Designing a minibinder for a polar site on a tRNA-modifying enzyme

A surface rich in charged side chains, serines and exposed backbone is awkward to bind, because water already satisfies most of its polar groups. A binder has to replace the hydrogen bonds it displaces and find some nonpolar surface to bury. That was the problem posed by this site on a bacterial S-adenosylmethionine tRNA ribosyltransferase.

The target sequence, possibly one domain of the protein: MNTTDDRIAETLLDLARSRDADSSFCPSDAARALNPDDWRPLLDRVRMVASRLQRDGLISVTQSGKAVDALSAKGPIRLSRPLH

The starting design, a helical minibinder of 88 residues: SIERLIRRLLAYGEAVNEWLVPQIYDERVEELKKKADKFVDLADALVRAEGRFSREEFEELIRMGKELREFVKRVKEKQKRLKEALAQ

In silico complex, binder last:
């Protein structure tokens, strides 16, 4: 049973694992991987799924190098493997 | 401080990636994304180095930031002209 949110979560986790050497990525990287032809409409939904993964401890979220909450932070965020 | 400046440069690159790139429908969007990614990667690495980076690395970041800013100007100007042409 696949939902769009499940596909987004899988994509985010795959990106985090593939960039394991202290690399980070942005929500648009996940959206573009999921639907390269029409990724822009997915951006808000990607951010919401990232917030859920963050709450579950599965992904880390930063802004300008500082840990932030994905939903309450104003402006662009970076996503990465959990540090702990 | 130098650390504060690097964090502001990182924030600029993050904004290009997350706010500007989605607004560009020009064929140069992939080059913009690639340039922004390289800049962000270096800035992020220097933030994580906590002051343990070379003068050469810092100067490279400044040069890449200037290059990115100039590229952004060209992309935005082209986008503006295309919008104006399509309106009339």
């Amino acid at each position: 049973m696949n939902t769009t949110d499940d596909r987004i979560a899988e994509t985010l986790l795959d990106l985090a694992r593939s960039r394991d050497a202290d690399s980070s990525f942005c929500p648009s990287d996940a959206a573009r991987a999921l639907n390269p032809d029409d990724w822009r409409p997915l951006l808000d939904r990607v951010r919401m799924v990232a917030s859920r993964l963050q709450r579950d401890g599965l992904i880390s979220v930063t802004q300008s190098g500082k840990a932030v909450d994905a939903l309450s932070a104003k402006g662009p965020i970076r996503l990465s493997r959990p540090l702990h | 401080s130098i650390e504060r400046l690097i964090r502001r440069l990182l924030a600029y690159g993050e904004a290009v990636n997350e706010w500007l790139v989605p607004q560009i429908y020009d064929e140069r969007v992939e080059e913009l994304k690639k340039k922004a990614d390289k800049f962000v990667d270096l800035a992020d690495a220097l933030v994580r180095a906590e002051g343990r980076f070379s003068r050469e690395e810092f100067e490279e970041l400044i040069r890449m930031g200037k290059e990115l800013r100039e590229f952004v100007k060209r992309v935005k100007e082209k986008q503006k002209r295309l919008k104006e042409a399509l309106a009339q």

Each mutant was made from, and compared with, the best design so far, called the parent sequence. All structures and outcomes came from computational prediction, and none was confirmed by experiment.

Y25D, in the loop after the binder's first helix, decreased predicted affinity sharply. The tyrosine had rested against target R40, and without it the binder could not be placed reliably. Aspartate can pair with arginine, but in this arrangement the charge apparently could not replace the ring's packing.

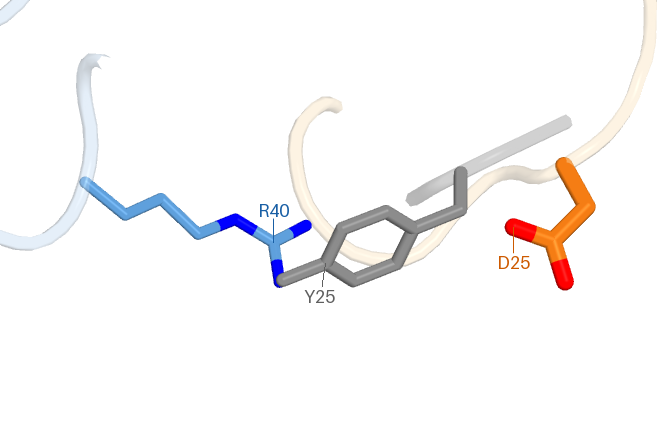
Binder mutation Y25D beside target R40, with the old side chain in gray, the new one in orange and the target in blue. Dashes in these pictures mark polar contacts in a single prediction; some don't hold up in repeat predictions, and the text doesn't count them.

With L10Y, in the first helix, the modelled interface deteriorated. Leucine had lain against S64 in a target loop, whereas the mutant had no dependable binding position. The longer, more rigid tyrosine may have fitted poorly against that loop.

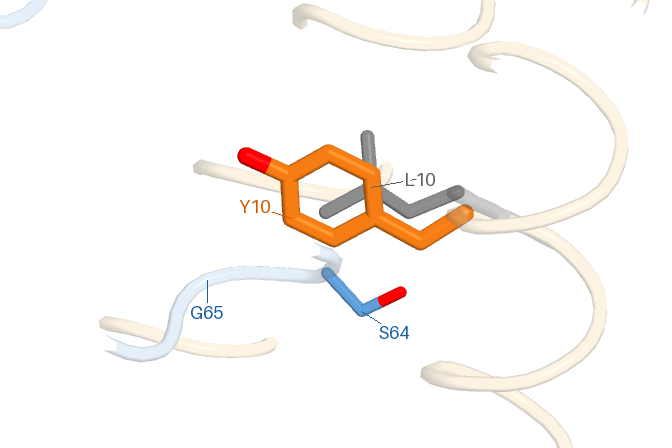
L10Y near target S64 and G65.

E14A, a turn further along, left predicted affinity about the same. The glutamate had hydrogen-bonded to the side chain and backbone of target S64 and leaned on target P76 and R78. Alanine kept only the P76 contact, but binder E18 gained a salt bridge to target R47 and a hydrogen bond to the backbone of target I77, which may have offset the loss. The mutation was not kept.

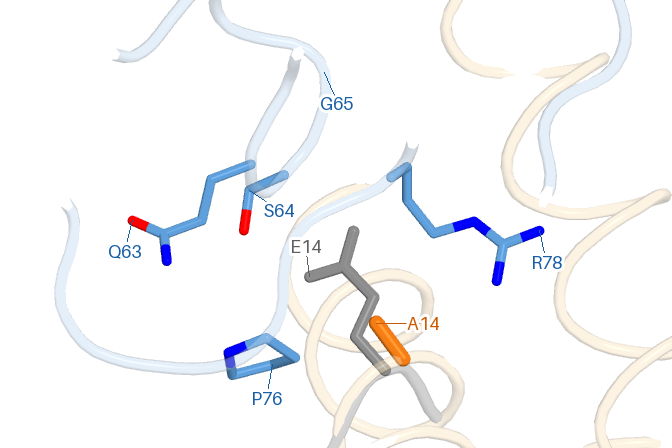
E14A among target S64, P76 and R78.

The modelled interface deteriorated badly with R48W, in the second helix. Arginine had touched target D22 and hydrogen-bonded to its backbone, while the mutant found no convincing pose. A bulky indole probably could not follow the path of a slender, flexible side chain.

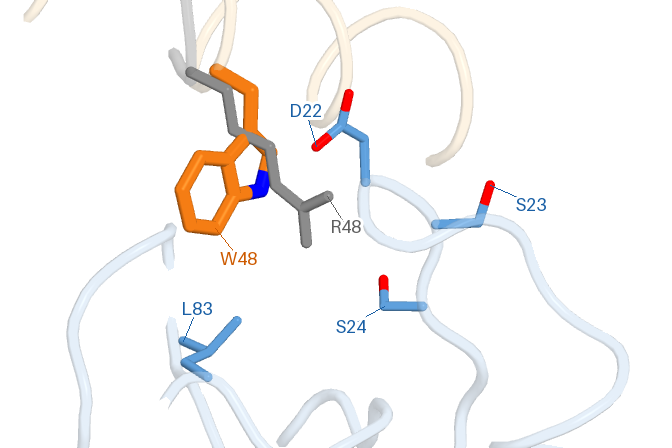
R48W near target D22, S23, S24 and L83.

R48K made little difference to predicted affinity. Lysine preserved the hydrogen bond to the backbone of target D22, and binder E18 again picked up target R47 and I77. A flexible, positively charged donor seemed sufficient here, but the parent sequence retained its arginine.

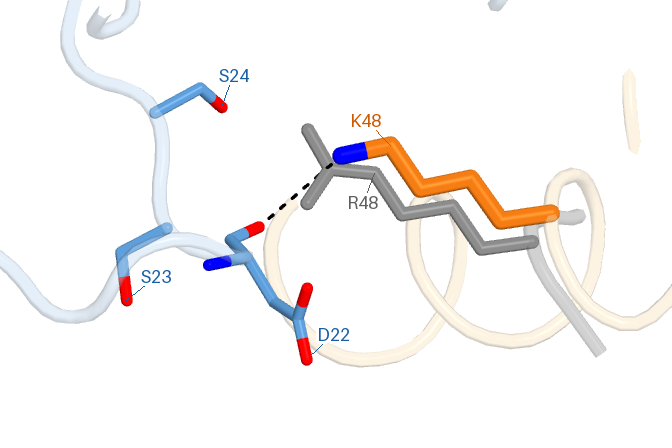
R48K beside target D22, S23 and S24.

E14K brought a large decrease in predicted affinity. Where glutamate had bonded to target S64, lysine left the binder's placement uncertain. Since alanine had been tolerated, losing the acid was an unlikely explanation by itself. Putting a positive charge near target R78 was the more plausible problem.

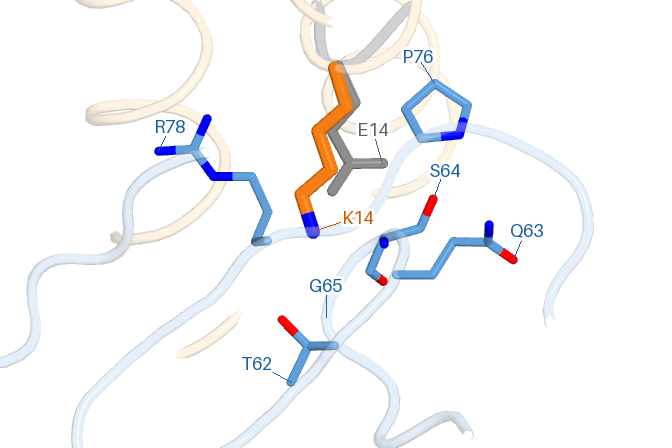
E14K laid onto the parent's pose, near target S64, P76 and R78.

After K73E, in the third helix, the modelled interface was essentially unchanged. Neither side chain made a lasting contact with the target, so the charge reversal was probably too distant to matter. The starting design remained the parent sequence.

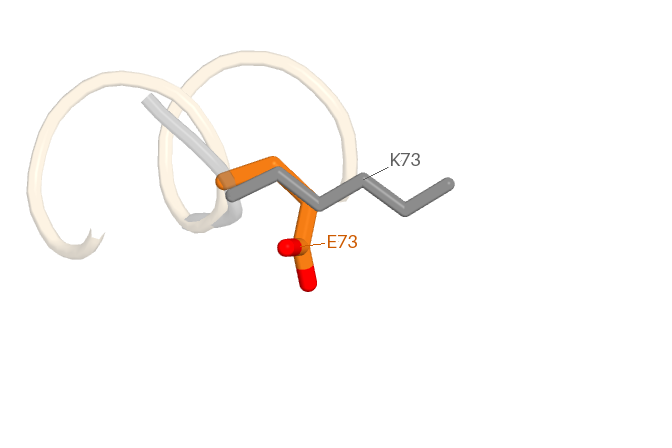
K73E, with no target residue close enough to be drawn.

D44F, in the second helix, increased predicted affinity. Aspartate had made a hydrogen bond to target S24, whereas phenylalanine spread across target D22, S23, S24 and R78. Binder R48 also gained a hydrogen bond to the backbone of target A21. Even polar residues offer carbon atoms and flat peptide groups, and the ring probably profited from covering them. F44 entered the parent sequence.

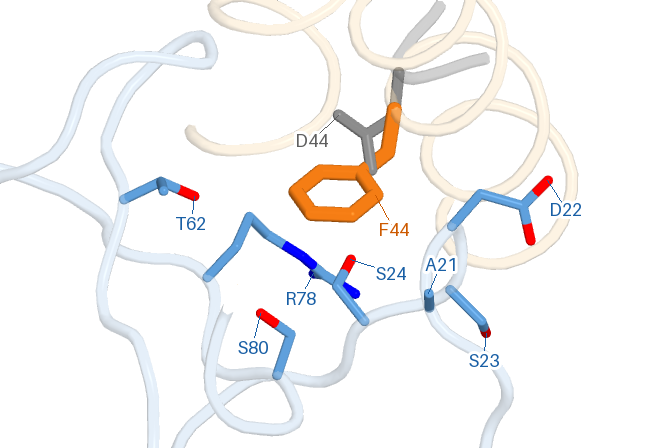
D44F with target D22, S23, S24 and R78.

Predicted affinity decreased steeply with F44T. The broad contact with target D22, S23, S24 and R78 gave way to an ill-defined complex. Threonine is short and branched, and presumably could not span the surface that the ring had covered.

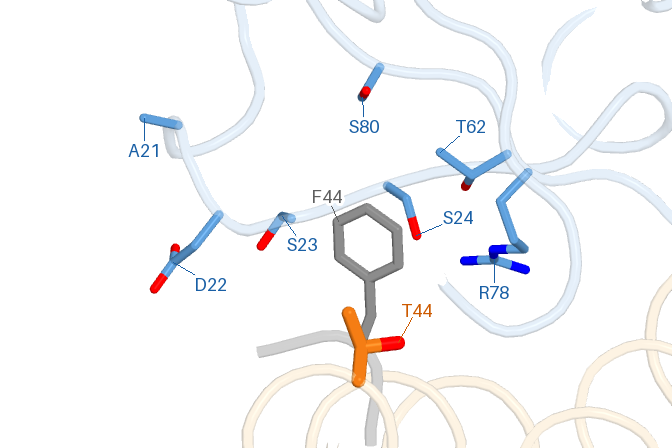
F44T near target D22, S23, S24 and R78.

L10Y, now in the parent sequence carrying F44, made the modelled interface deteriorate severely. Leucine had still been sitting against target S64, and tyrosine once more produced no reliable pose. The change on the second helix had apparently done nothing to accommodate a ring here.

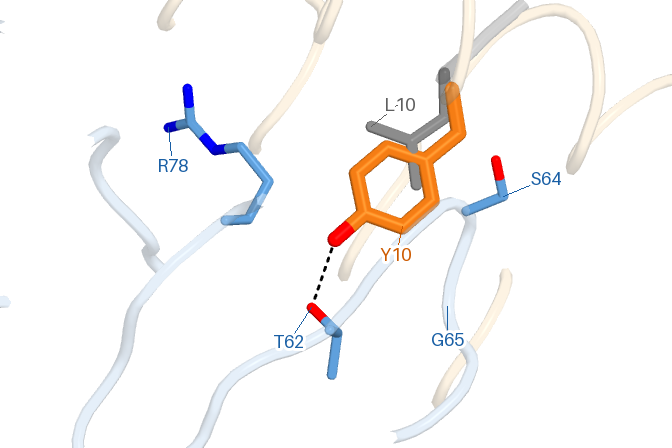
L10Y near target T62, S64, G65 and R78.

F44R greatly decreased predicted affinity. With the ring's packing removed, the binder had no settled position. Arginine has ample reach, so length alone seemed insufficient: it lacks phenylalanine's nonpolar face, and target R78 may have repelled it.

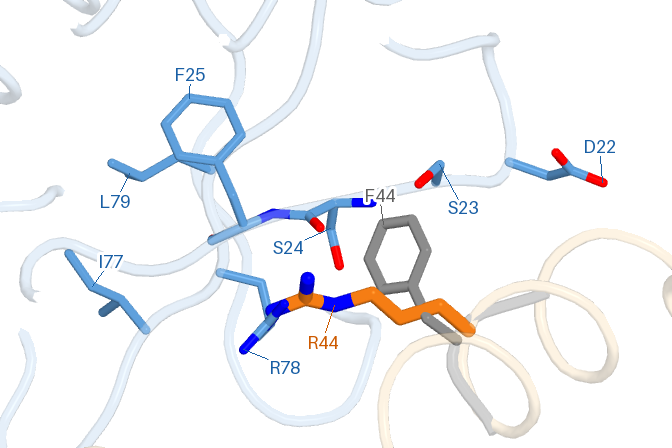
F44R laid onto the parent's pose, near target D22, S24 and R78.

E18F, in the first helix, caused the modelled interface to deteriorate markedly. Glutamate had nestled against target C26, P27 and P76, but the mutant could not be docked with confidence. Those fairly nonpolar neighbors might have suited a ring, so the contacts did not readily explain the result, though crowding was possible.

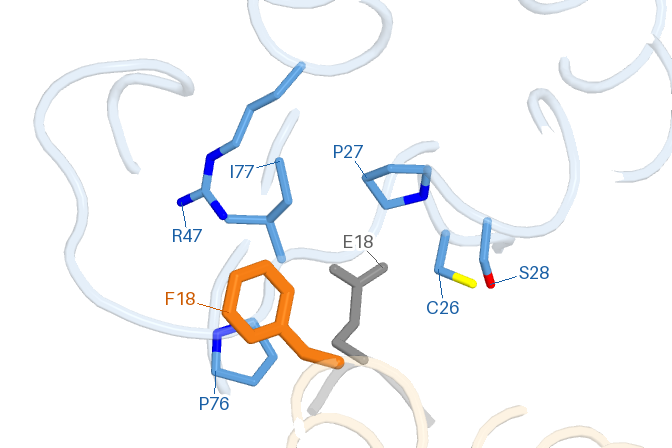
E18F laid onto the parent's pose, near target C26, P27 and P76.

With P22D, at the end of the first helix, the modelled interface improved. Proline had packed against target W39 and L43, with its backbone hydrogen-bonded to target R40. Aspartate only grazed R40, but the contacts around it shifted. Binder V21 settled against target W39, and the backbones of binder V21 and Q23 took up hydrogen bonds to R40. Meanwhile, binder I24 and Y25 let go of that arginine, and binder E18 left target P27. The benefit probably came from this rearrangement more than from the aspartate's own contact. The mutation was carried forward.

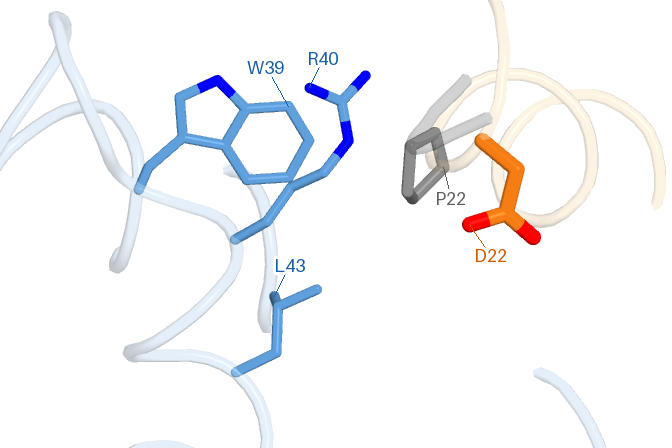
P22D beside target W39, R40 and L43.

Y25D, made in this new parent sequence, increased predicted affinity. The tyrosine no longer had a steady partner, and aspartate formed a salt bridge with target R40, while binder F44 regained contact with target R78. The same mutation had been very damaging in the starting design. Most likely, the rearranged loop now let the acid reach the arginine without sacrificing useful packing. D25 joined the parent sequence.

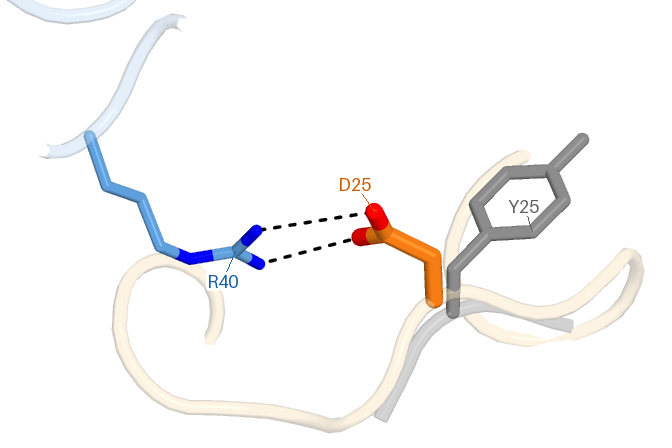
Y25D beside target R40.

R7H, early in the first helix, left predicted affinity roughly level. Arginine had donated a hydrogen bond to the backbone of target S64, while histidine merely brushed target S64 and G65. That bond seemed to contribute little, and the mutation was not adopted.

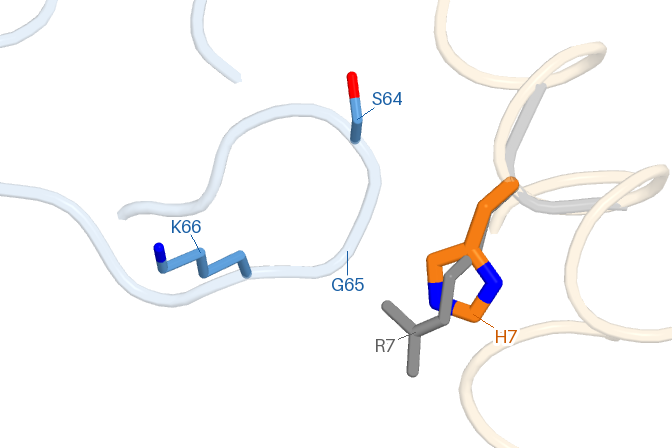
R7H near target S64, G65 and K66.

Predicted affinity decreased with R48Y. By this stage the arginine hydrogen-bonded to target S80 and the backbone of target A21, and lay against target L83. Tyrosine kept the L83 contact but gave up those bonds, instead touching target G65 and bonding to its backbone. As with tryptophan, a ring appeared to be a poor substitute for a flexible, positive side chain, and arginine stayed.

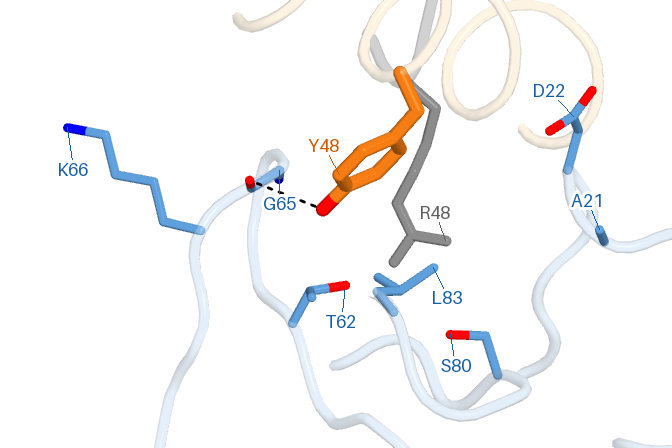
R48Y among target A21, G65, S80 and L83.

The best design combined D44F, P22D and Y25D. Its modelled interface was confidently predicted and greatly improved over the start.

The final sequence: SIERLIRRLLAYGEAVNEWLVDQIDDERVEELKKKADKFVDLAFALVRAEGRFSREEFEELIRMGKELREFVKRVKEKQKRLKEALAQ

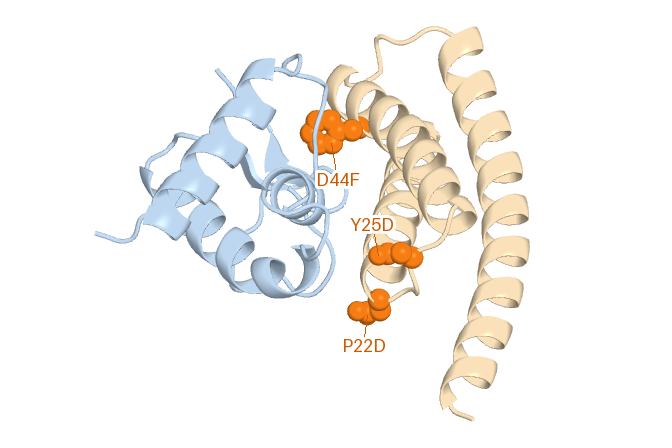
The final complex, with the target in pale blue, the binder in pale orange and the side chains changed by P22D, Y25D and D44F as orange spheres.

The predictions favored a binder with phenylalanine at position 44, covering the target's D22 to S24 loop and R78, and a long, positive hydrogen-bond donor nearby at position 48. Around target R40, they favored backbone hydrogen bonds from binder positions 21 and 23, with binder V21 against target W39 and L43. Aspartate was preferred at binder position 22 and also at 25, though the latter helped only in a parent sequence already carrying D44F and P22D. Along the binder's first helix, leucine suited position 10 and glutamate position 18, while the hydrogen bonds from positions 7 and 14 appeared dispensable.

The binder substitutions to avoid, by these predictions, were aromatic rings at positions 10, 18 and 48, threonine at 44, and positive charges at 14 or 44, both close to target R78.